Designing a minibinder against a DUF1499 domain-containing protein

The site on this DUF1499 domain-containing protein poses a mixed chemical problem. It consists largely of two loops, where greasy side chains lie among charged groups and exposed backbone. A helical binder has to cover the nonpolar surface while accommodating the polar atoms beside it.

Target sequence: MLSNSKLGVQDGKLAACPSSPNCVSTQAEDASKKMEPLPFKQTREETKAKLKTILEEYGRVSIEEEREDYIHATFKTKILRFTDDVEFYLDESAKVVHFRSASRIGYSDLGKNRSRMEEIRELYNQ

Starting binder, 66 residues: SEEEEDLANATEDDVRYARLLLAAHRRIVESMRRQGFGDSDSEYRMAKRLVAAYERYLRRMLRARQ

In silico complex, binder last:
């Protein structure tokens, strides 16, 4: 069953995570889903360029939408090639990148969405 | 196909992860059954279909490896 969450940014917020344990977000209230945002590089443009390079080189990733302050990418899982949605909101006022990583199908990802975002953080800090 | 490439390149870690996903989803199906869900419930049928999909994929992974 696909997630019913509407993707995108509304009033500075990405979609809430559903109750299933296959979503993480920098804006989640539930500590089990919460992650820390990424700080900007020198500018929002440089920050976005770094994220795009990471995504383009990651493998099994497609960038679906890009705006000045937003990226939506889809990731295909190795097992069954399910789609996970990864979104980045580049908040100029707070100088941080908020993100959300969520599976469309399934009930448990055994921490895959979280580990993916930690890998991206590691690449981002290089 | 991309799926065939994934199967051909599957590692021992990929197999272990698939086994863990299968086990997790089997536990979800069993939990729903104990709560009284049955084949008349669409959520229960979907959960069972996911288990079957993981089972079939795992068999394909094992066949693709030596």
């Amino acid at each position: 069953m696909l997630s019913n969450s509407k993707l995108g940014v509304q009033d500075g917020k990405l979609a809430a995570c559903p109750s299933s344990p296959n979503c993480v977000s920098t804006q989640a209230e539930d500590a089990s889903k919460k992650m820390e945002p990424l700080p900007f590089k020198q500018t929002r443009e440089e920050t976005k360029a770094k994220l795009k390079t990471i995504l383009e080189e990651y493998g099994r990733v497609s960038i679906e939408e890009e705006r000045e302050d937003y990226i939506h990418a889809t990731f295909k899982t190795k097992i069954l090639r399910f789609t996970d949605d990864v979104e980045f909101y580049l908040d100029e006022s707070a100088k941080v990148v908020h993100f959300r990583s969520a599976s469309r199908i399934g009930y448990s990802d055994l921490g895959k969405n979280r580990s993916r975002m930690e890998e991206i953080r590691e690449l981002y800090n290089q | 196909s991309e799926e065939e490439e994934d199967l051909a390149n599957a590692t021992e870690d990929d197999v272990r992860y698939a086994r863990l996903l299968l086990a997790a989803h089997r536990r979800i199906v069993e939990s729903m059954r104990r709560q009284g869900f049955g084949d008349s419930d669409s959520e229960y049928r979907m959960a069972k279909r996911l288990v079957a999909a993981y089972e079939r994929y795992l068999r394909r992974m094992l066949r693709a490896r030596q």

One target loop carries Lys78, Ile79 and Leu80, leading into a strand with Arg81 and Phe82. The other includes Gly106 through Leu110, with Lys112 in a helix just beyond. The binder's first helix faces Arg81, its second spans both loops, and its third lies mainly against Ile79, Leu80 and Phe82.

All structures and outcomes here are model predictions, and none has been tested by experiment. Each design adds a mutation to the incumbent, the best binder so far, and is compared with it.

1. Q: Is D14S, in the binder's second helix, expected to increase affinity for the target? A: No; a large decrease is expected. Asp14 forms a salt bridge with the target's Lys78, whereas the serine variant cannot be placed on the target with confidence. Serine is shorter and uncharged, so losing the ion pair is a plausible cause. The starting design remains the incumbent.

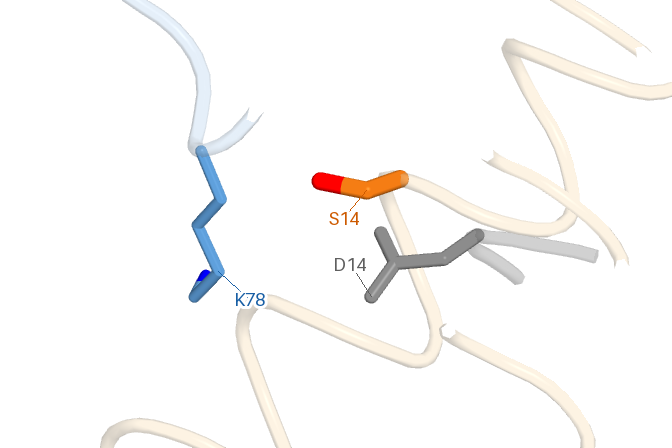
D14S beside the target's Lys78, with the old side chain in gray, the new one in orange and target residues in blue. The close-ups each come from a single predicted structure, whose polar contacts are dashed; the text follows the consensus of the predictions, so the two can differ.

2. Q: Does E3N, in the first helix, favour or disfavour predicted binding? A: It strongly disfavours predicted binding, and is set aside. Glu3 only grazes the target's Arg81, yet with asparagine there is no reliable bound arrangement. So faint a contact does not explain the result, although removing negative charge near an arginine may contribute.

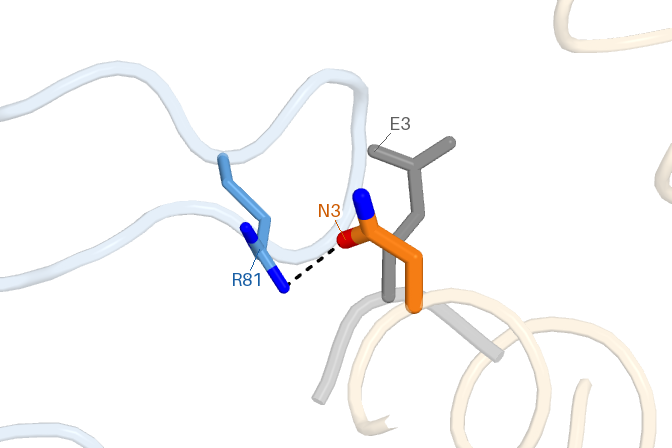
E3N with the target's Arg81.

3. Q: How is the D14Q variant predicted to bind compared with the incumbent? A: Much more weakly, so Asp14 stays. Glutamine reaches further than serine and can form hydrogen bonds, but it cannot reproduce the salt bridge to the target's Lys78, and the complex is again uncertain. This suggests that polarity alone is no substitute for the charge.

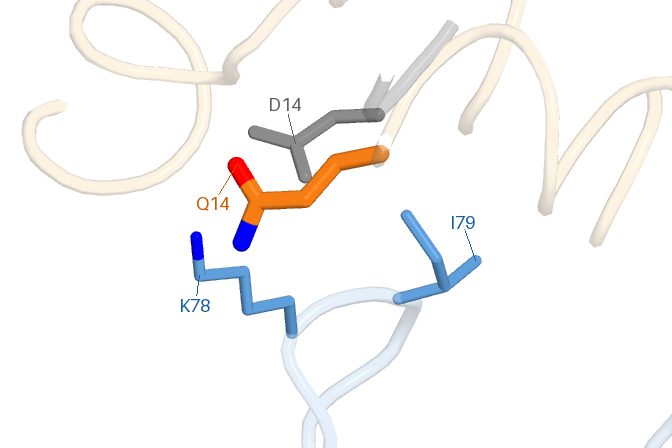
D14Q laid onto the earlier design's pose, with the target's Lys78 and Ile79.

4. Q: Is L20G, in the second helix, expected to raise affinity? A: Yes, an increase is expected, and this design becomes the incumbent. Leu20 makes only marginal contact with the target's Leu110, and the same is true of glycine. The contacts leave the gain unexplained. Glycine usually destabilizes helices, so this result is a poor basis for a general rule.

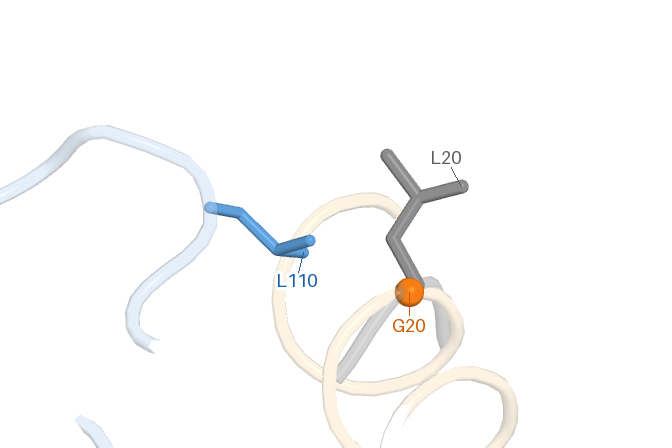
L20G with the target's Leu110.

5. Q: What does A24I, a turn further along that helix, do to predicted binding? A: It neither helps nor hinders appreciably, and is not kept. Ala24 just brushes the target's Ser108 and Leu110, while the larger isoleucine rests against both. There appears to be room for a branched hydrophobic side chain, but filling that room brings no clear benefit.

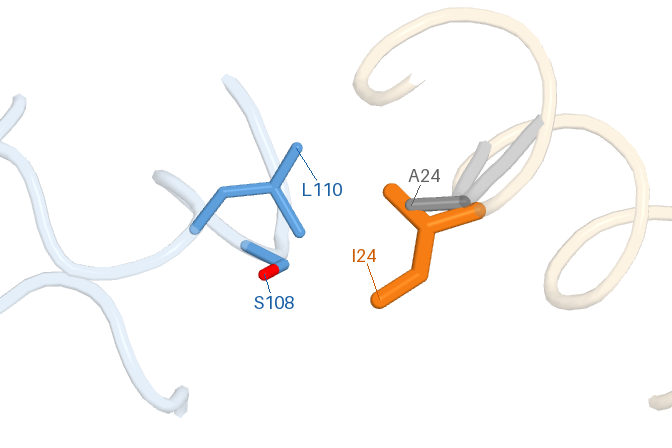
A24I with the target's Ser108 and Leu110.

6. Q: How does the modelled binding of A53F, in the third helix, compare with the incumbent's? A: It is far weaker, and Ala53 is retained. Alanine sits against the target's Leu80; phenylalanine touches both Leu80 and Phe82. Elsewhere, the binder's Glu3 gains contact with Arg81, Asp14 with Ile79 and Tyr54 with Phe82. However, its Ala18 and Leu21 lose Ile79, and Leu50 loses Phe82. The ring seems to shift the binder, trading established hydrophobic contacts for less useful ones.

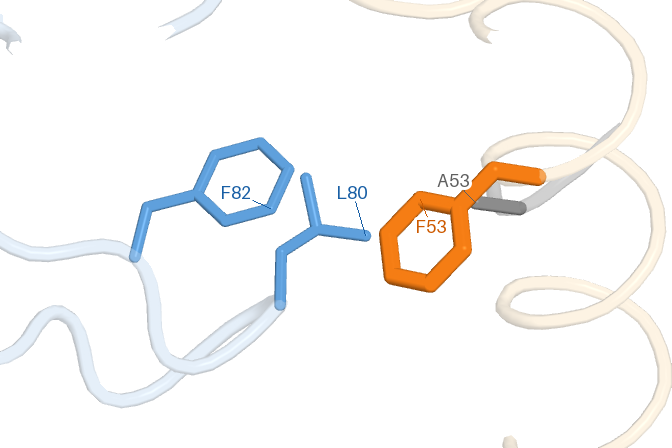
A53F with the target's Leu80 and Phe82.

7. Q: Should H25L, in the second helix, be expected to increase affinity? A: No; a large drop is expected, and the incumbent stands. His25 hydrogen-bonds to the backbone of the target's Tyr107 and lies against Tyr107 and Ser108. With leucine, the binder has no dependable placement. Leucine offers bulk but no side-chain hydrogen bonding, which probably suits this exposed backbone poorly.

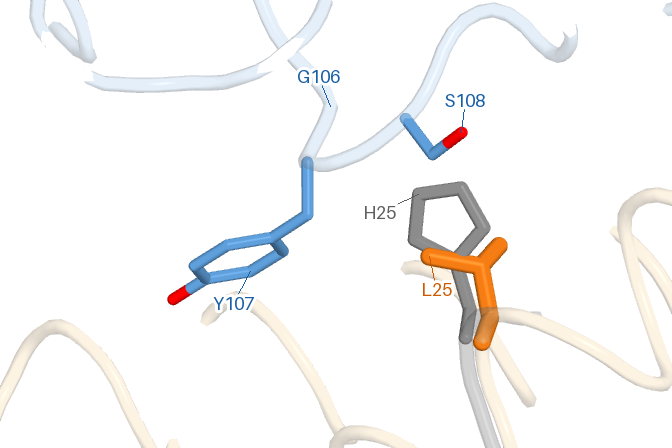
H25L with the target's Gly106, Tyr107 and Ser108.

8. Q: Is A47D, in the third helix, predicted to favour or disfavour binding? A: Neither; predicted binding is about the same, and the mutation is not adopted. Ala47 touches the target's Tyr107, whereas aspartate makes no persistent contact with the target. The alanine's contact therefore seems dispensable, and the new charge may simply stay in solvent.

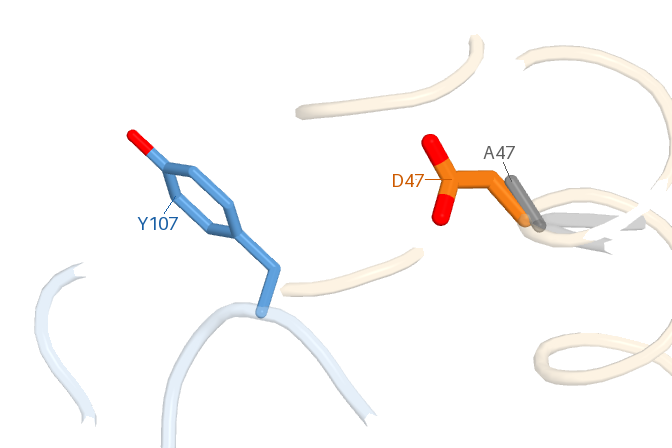
A47D with the target's Tyr107.

9. Q: How is the L21M variant, altered in the second helix, expected to bind relative to the incumbent? A: More weakly, so Leu21 stays. Leucine bridges the two target loops, meeting Ile79 on one and Asp109 and Leu110 on the other. Methionine keeps the latter pair and adds Ser108, but lets go of Ile79. The binder's Ala18 also loses Ile79, while Tyr54 gains Phe82. Branched leucine probably fills the space between the loops better than a slender, flexible chain does.

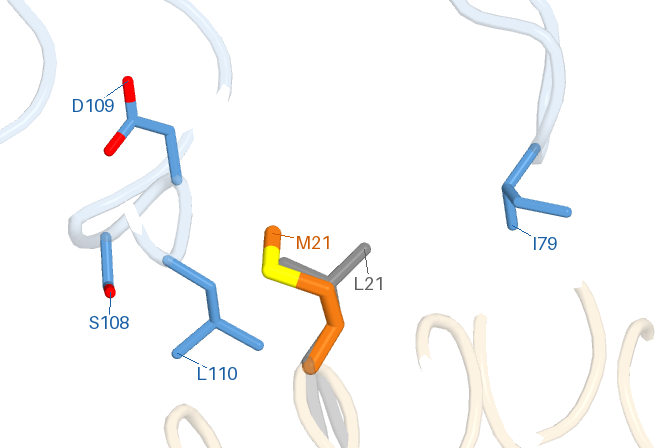
L21M with the target's Ile79, Ser108, Asp109 and Leu110.

10. Q: Is H25Q expected to improve affinity? A: No; a decrease is expected, and the incumbent is unchanged. Glutamine can sometimes replace histidine as a hydrogen-bonding partner, but here it only skims the target's Tyr107. The backbone hydrogen bond and the Ser108 contact disappear, while the binder's Tyr54 picks up Phe82. The geometry of the histidine ring seems to matter along with its polarity.

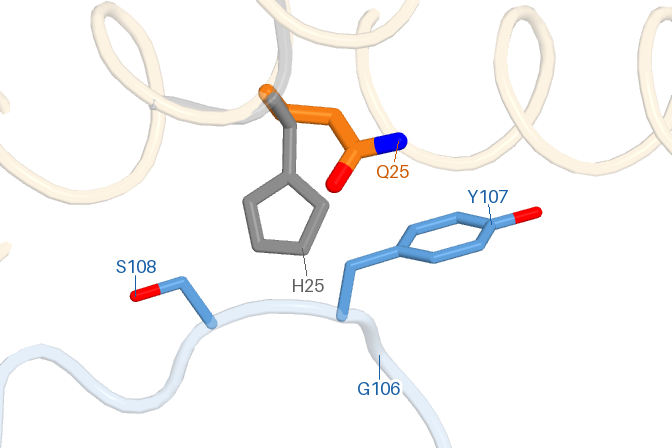
H25Q with the target's Gly106, Tyr107 and Ser108.

11. Q: Does H25S help or hinder binding in the model? A: It greatly hinders predicted binding, so His25 is kept. Serine makes no lasting contact where histidine holds the target's Tyr107 and Ser108, presumably because it is too short. The binder's Leu21 also loses Asp109, and Tyr54 again gains Phe82. Taken together, leucine, glutamine and serine suggest that this position needs both reach and a well-aimed hydrogen bond.

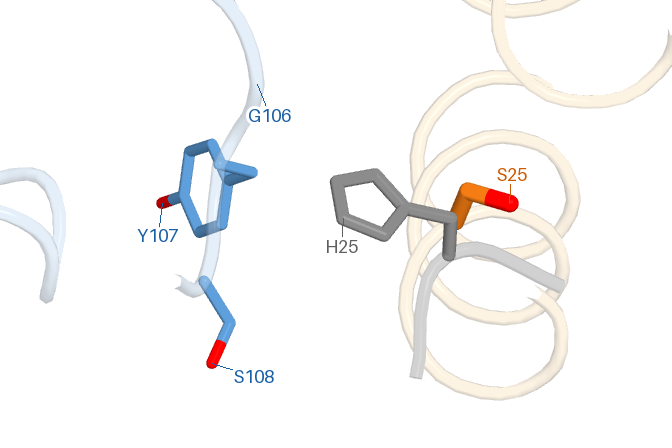
H25S with the target's Gly106, Tyr107 and Ser108.

12. Q: How is the I28H variant, altered further along the second helix, predicted to bind compared with the incumbent? A: More tightly, and it becomes the incumbent, carrying L20G with it. Both isoleucine and histidine lie against the target's Tyr107, so no new partner accounts for the gain. A flat, polar ring may complement tyrosine better than an aliphatic side chain does, but that is an inference.

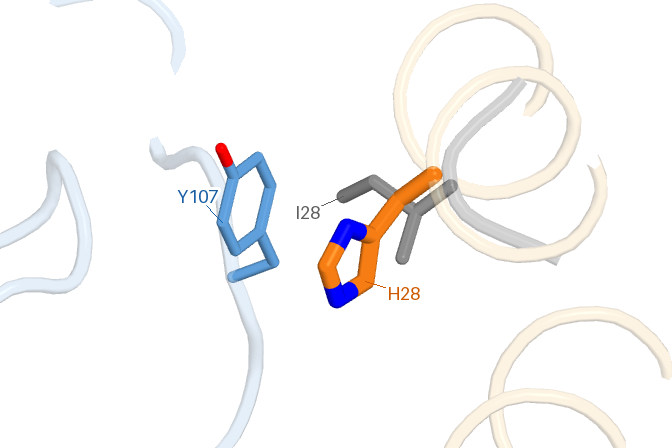
I28H with the target's Tyr107.

13. Q: Is Y17H, in the second helix, expected to increase affinity? A: No; a decrease is expected, and Tyr17 remains. Tyrosine contacts the target's Ile79, Leu110 and Lys112 and hydrogen-bonds to the backbone of Asp109. Histidine retains only Leu110. A salt bridge that the incumbent makes between its Asp6 and the target's Arg60 is lost too. The smaller ring probably cannot span both loops or reach the backbone as tyrosine's hydroxyl can.

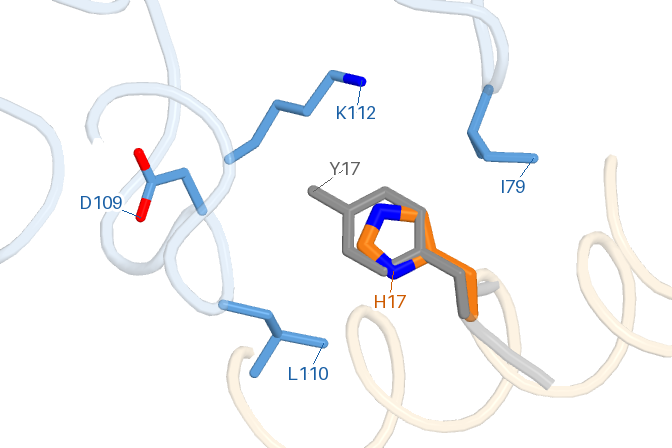
Y17H with the target's Ile79, Asp109, Leu110 and Lys112.

14. Q: Does D14W favour or disfavour computed binding? A: It disfavours computed binding and is not carried forward. Tryptophan replaces the salt bridge to the target's Lys78 with packing against Lys78 and Ile79. The binder's Asp6 gains contact with Lys78 but loses its bridge to Arg60, and Ala18 loses Ile79. The broad ring may offer partial compensation, yet all the neutral replacements tried here fall short, which points to the value of aspartate's charge.

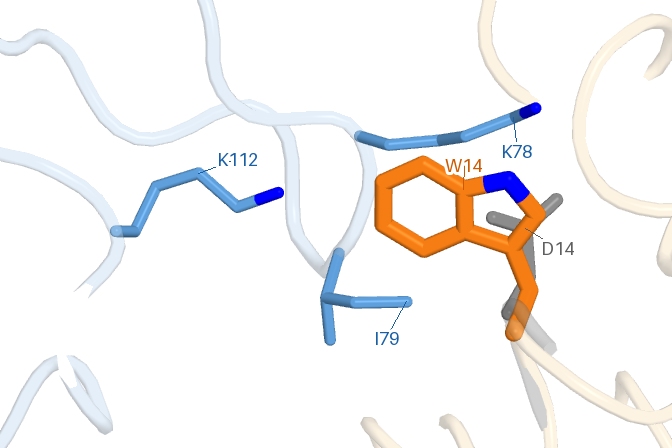
D14W with the target's Lys78, Ile79 and Lys112.

15. Q: How does the predicted binding of Y57W, in the third helix, compare with the incumbent's? A: It is about the same, so the incumbent keeps Tyr57. Both rings cover the target's Ile79 and Leu80. Tryptophan gives up tyrosine's hydrogen bond to the Lys78 backbone and reaches Arg81, while packing against that arginine passes from the binder's Glu2 to Glu3. Either the added surface offsets the missing hydrogen bond, or that bond contributes little.

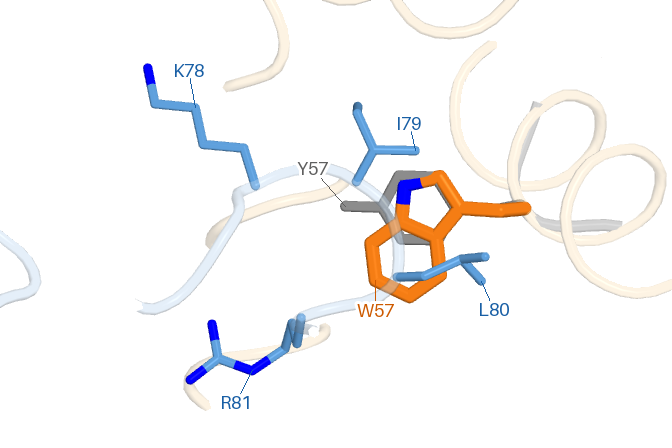
Y57W with the target's Lys78, Ile79, Leu80 and Arg81.

16. Q: Is A18Y, in the second helix, expected to raise affinity? A: No; a large decrease is expected, and Ala18 stays. Alanine sits against the target's Ile79, and tyrosine touches Leu80 as well. But the binder's Tyr17, Leu21 and Tyr54 all lose Ile79, with Tyr54 gaining Phe82. The bulky ring appears to crowd its neighbours away from the isoleucine they normally surround.

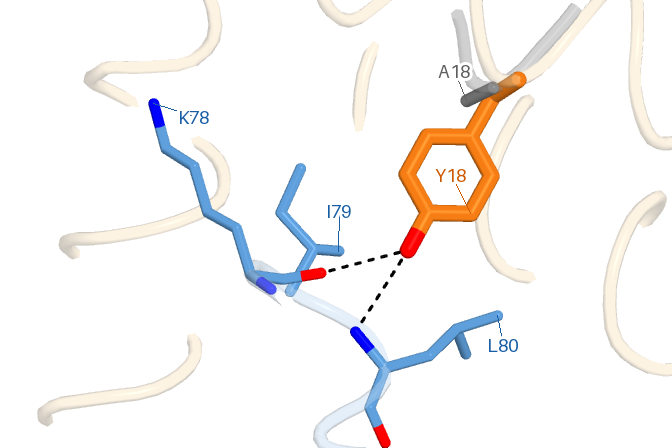
A18Y with the target's Lys78, Ile79 and Leu80.

17. Q: Does M61F, late in the third helix, favour or disfavour predicted binding? A: It strongly disfavours predicted binding, and Met61 is retained. Methionine rests against the target's Ile79, while phenylalanine finds no stable contact. The binder's Leu21 also loses Ile79, Tyr57 loses its hydrogen bond to the Lys78 backbone, and Asp6 loses its bridge to Arg60; Tyr54 gains Phe82. A rigid ring probably cannot settle where flexible methionine fits.

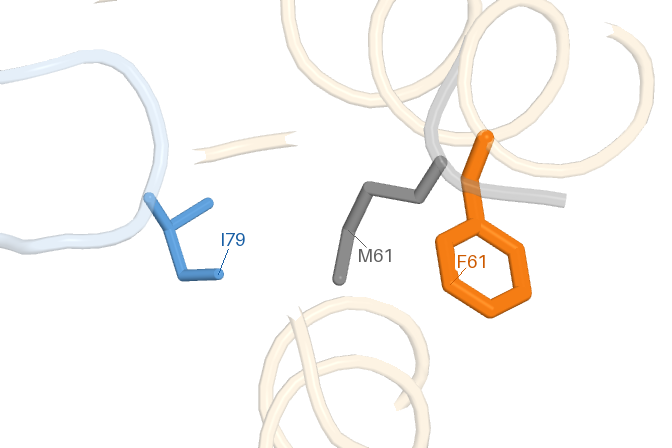
M61F with the target's Ile79.

The best design overall is L20G+I28H. It is predicted to bind far better than the starting design, and its interface is modelled with confidence.

Final sequence: SEEEEDLANATEDDVRYARGLLAAHRRHVESMRRQGFGDSDSEYRMAKRLVAAYERYLRRMLRARQ

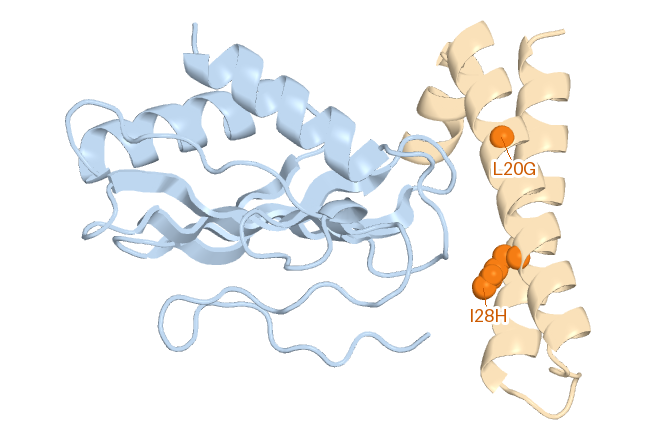
The whole final complex, with the target in pale blue, the binder in pale orange and the side chains that differ from the start as orange spheres.

What does this target want from a binder? The predictions favour a close hydrophobic fit around its Ile79, supplied by the binder's Tyr17, Ala18, Leu21, Tyr54, Tyr57 and Met61, with Leu50 covering Phe82. They favour alanine over aromatic bulk at binder positions 18 and 53, branched leucine at 21 and flexible methionine at 61. Position 57 accepts either tyrosine or tryptophan.

Along the other target loop, the predictions favour side chains that combine packing with backbone hydrogen bonds: the binder's Tyr17 to Asp109, and His25 to Tyr107. Histidine is preferred to isoleucine at binder position 28 and, for unclear reasons, glycine to leucine at 20. Positions 24 and 47 tolerate the changes tried. Acidic binder residues suit the target's basic groups, with Asp14 pairing with Lys78, Glu2 with Arg81, and Asp6 with Arg60 and Arg81; Glu3 is also best kept.

The changes to avoid, on these predictions, are neutralizing Asp14 or Glu3, giving up the hydrogen bonds of Tyr17 or His25, and adding bulk that gains local contact while loosening the binder's hold on the target's Ile79.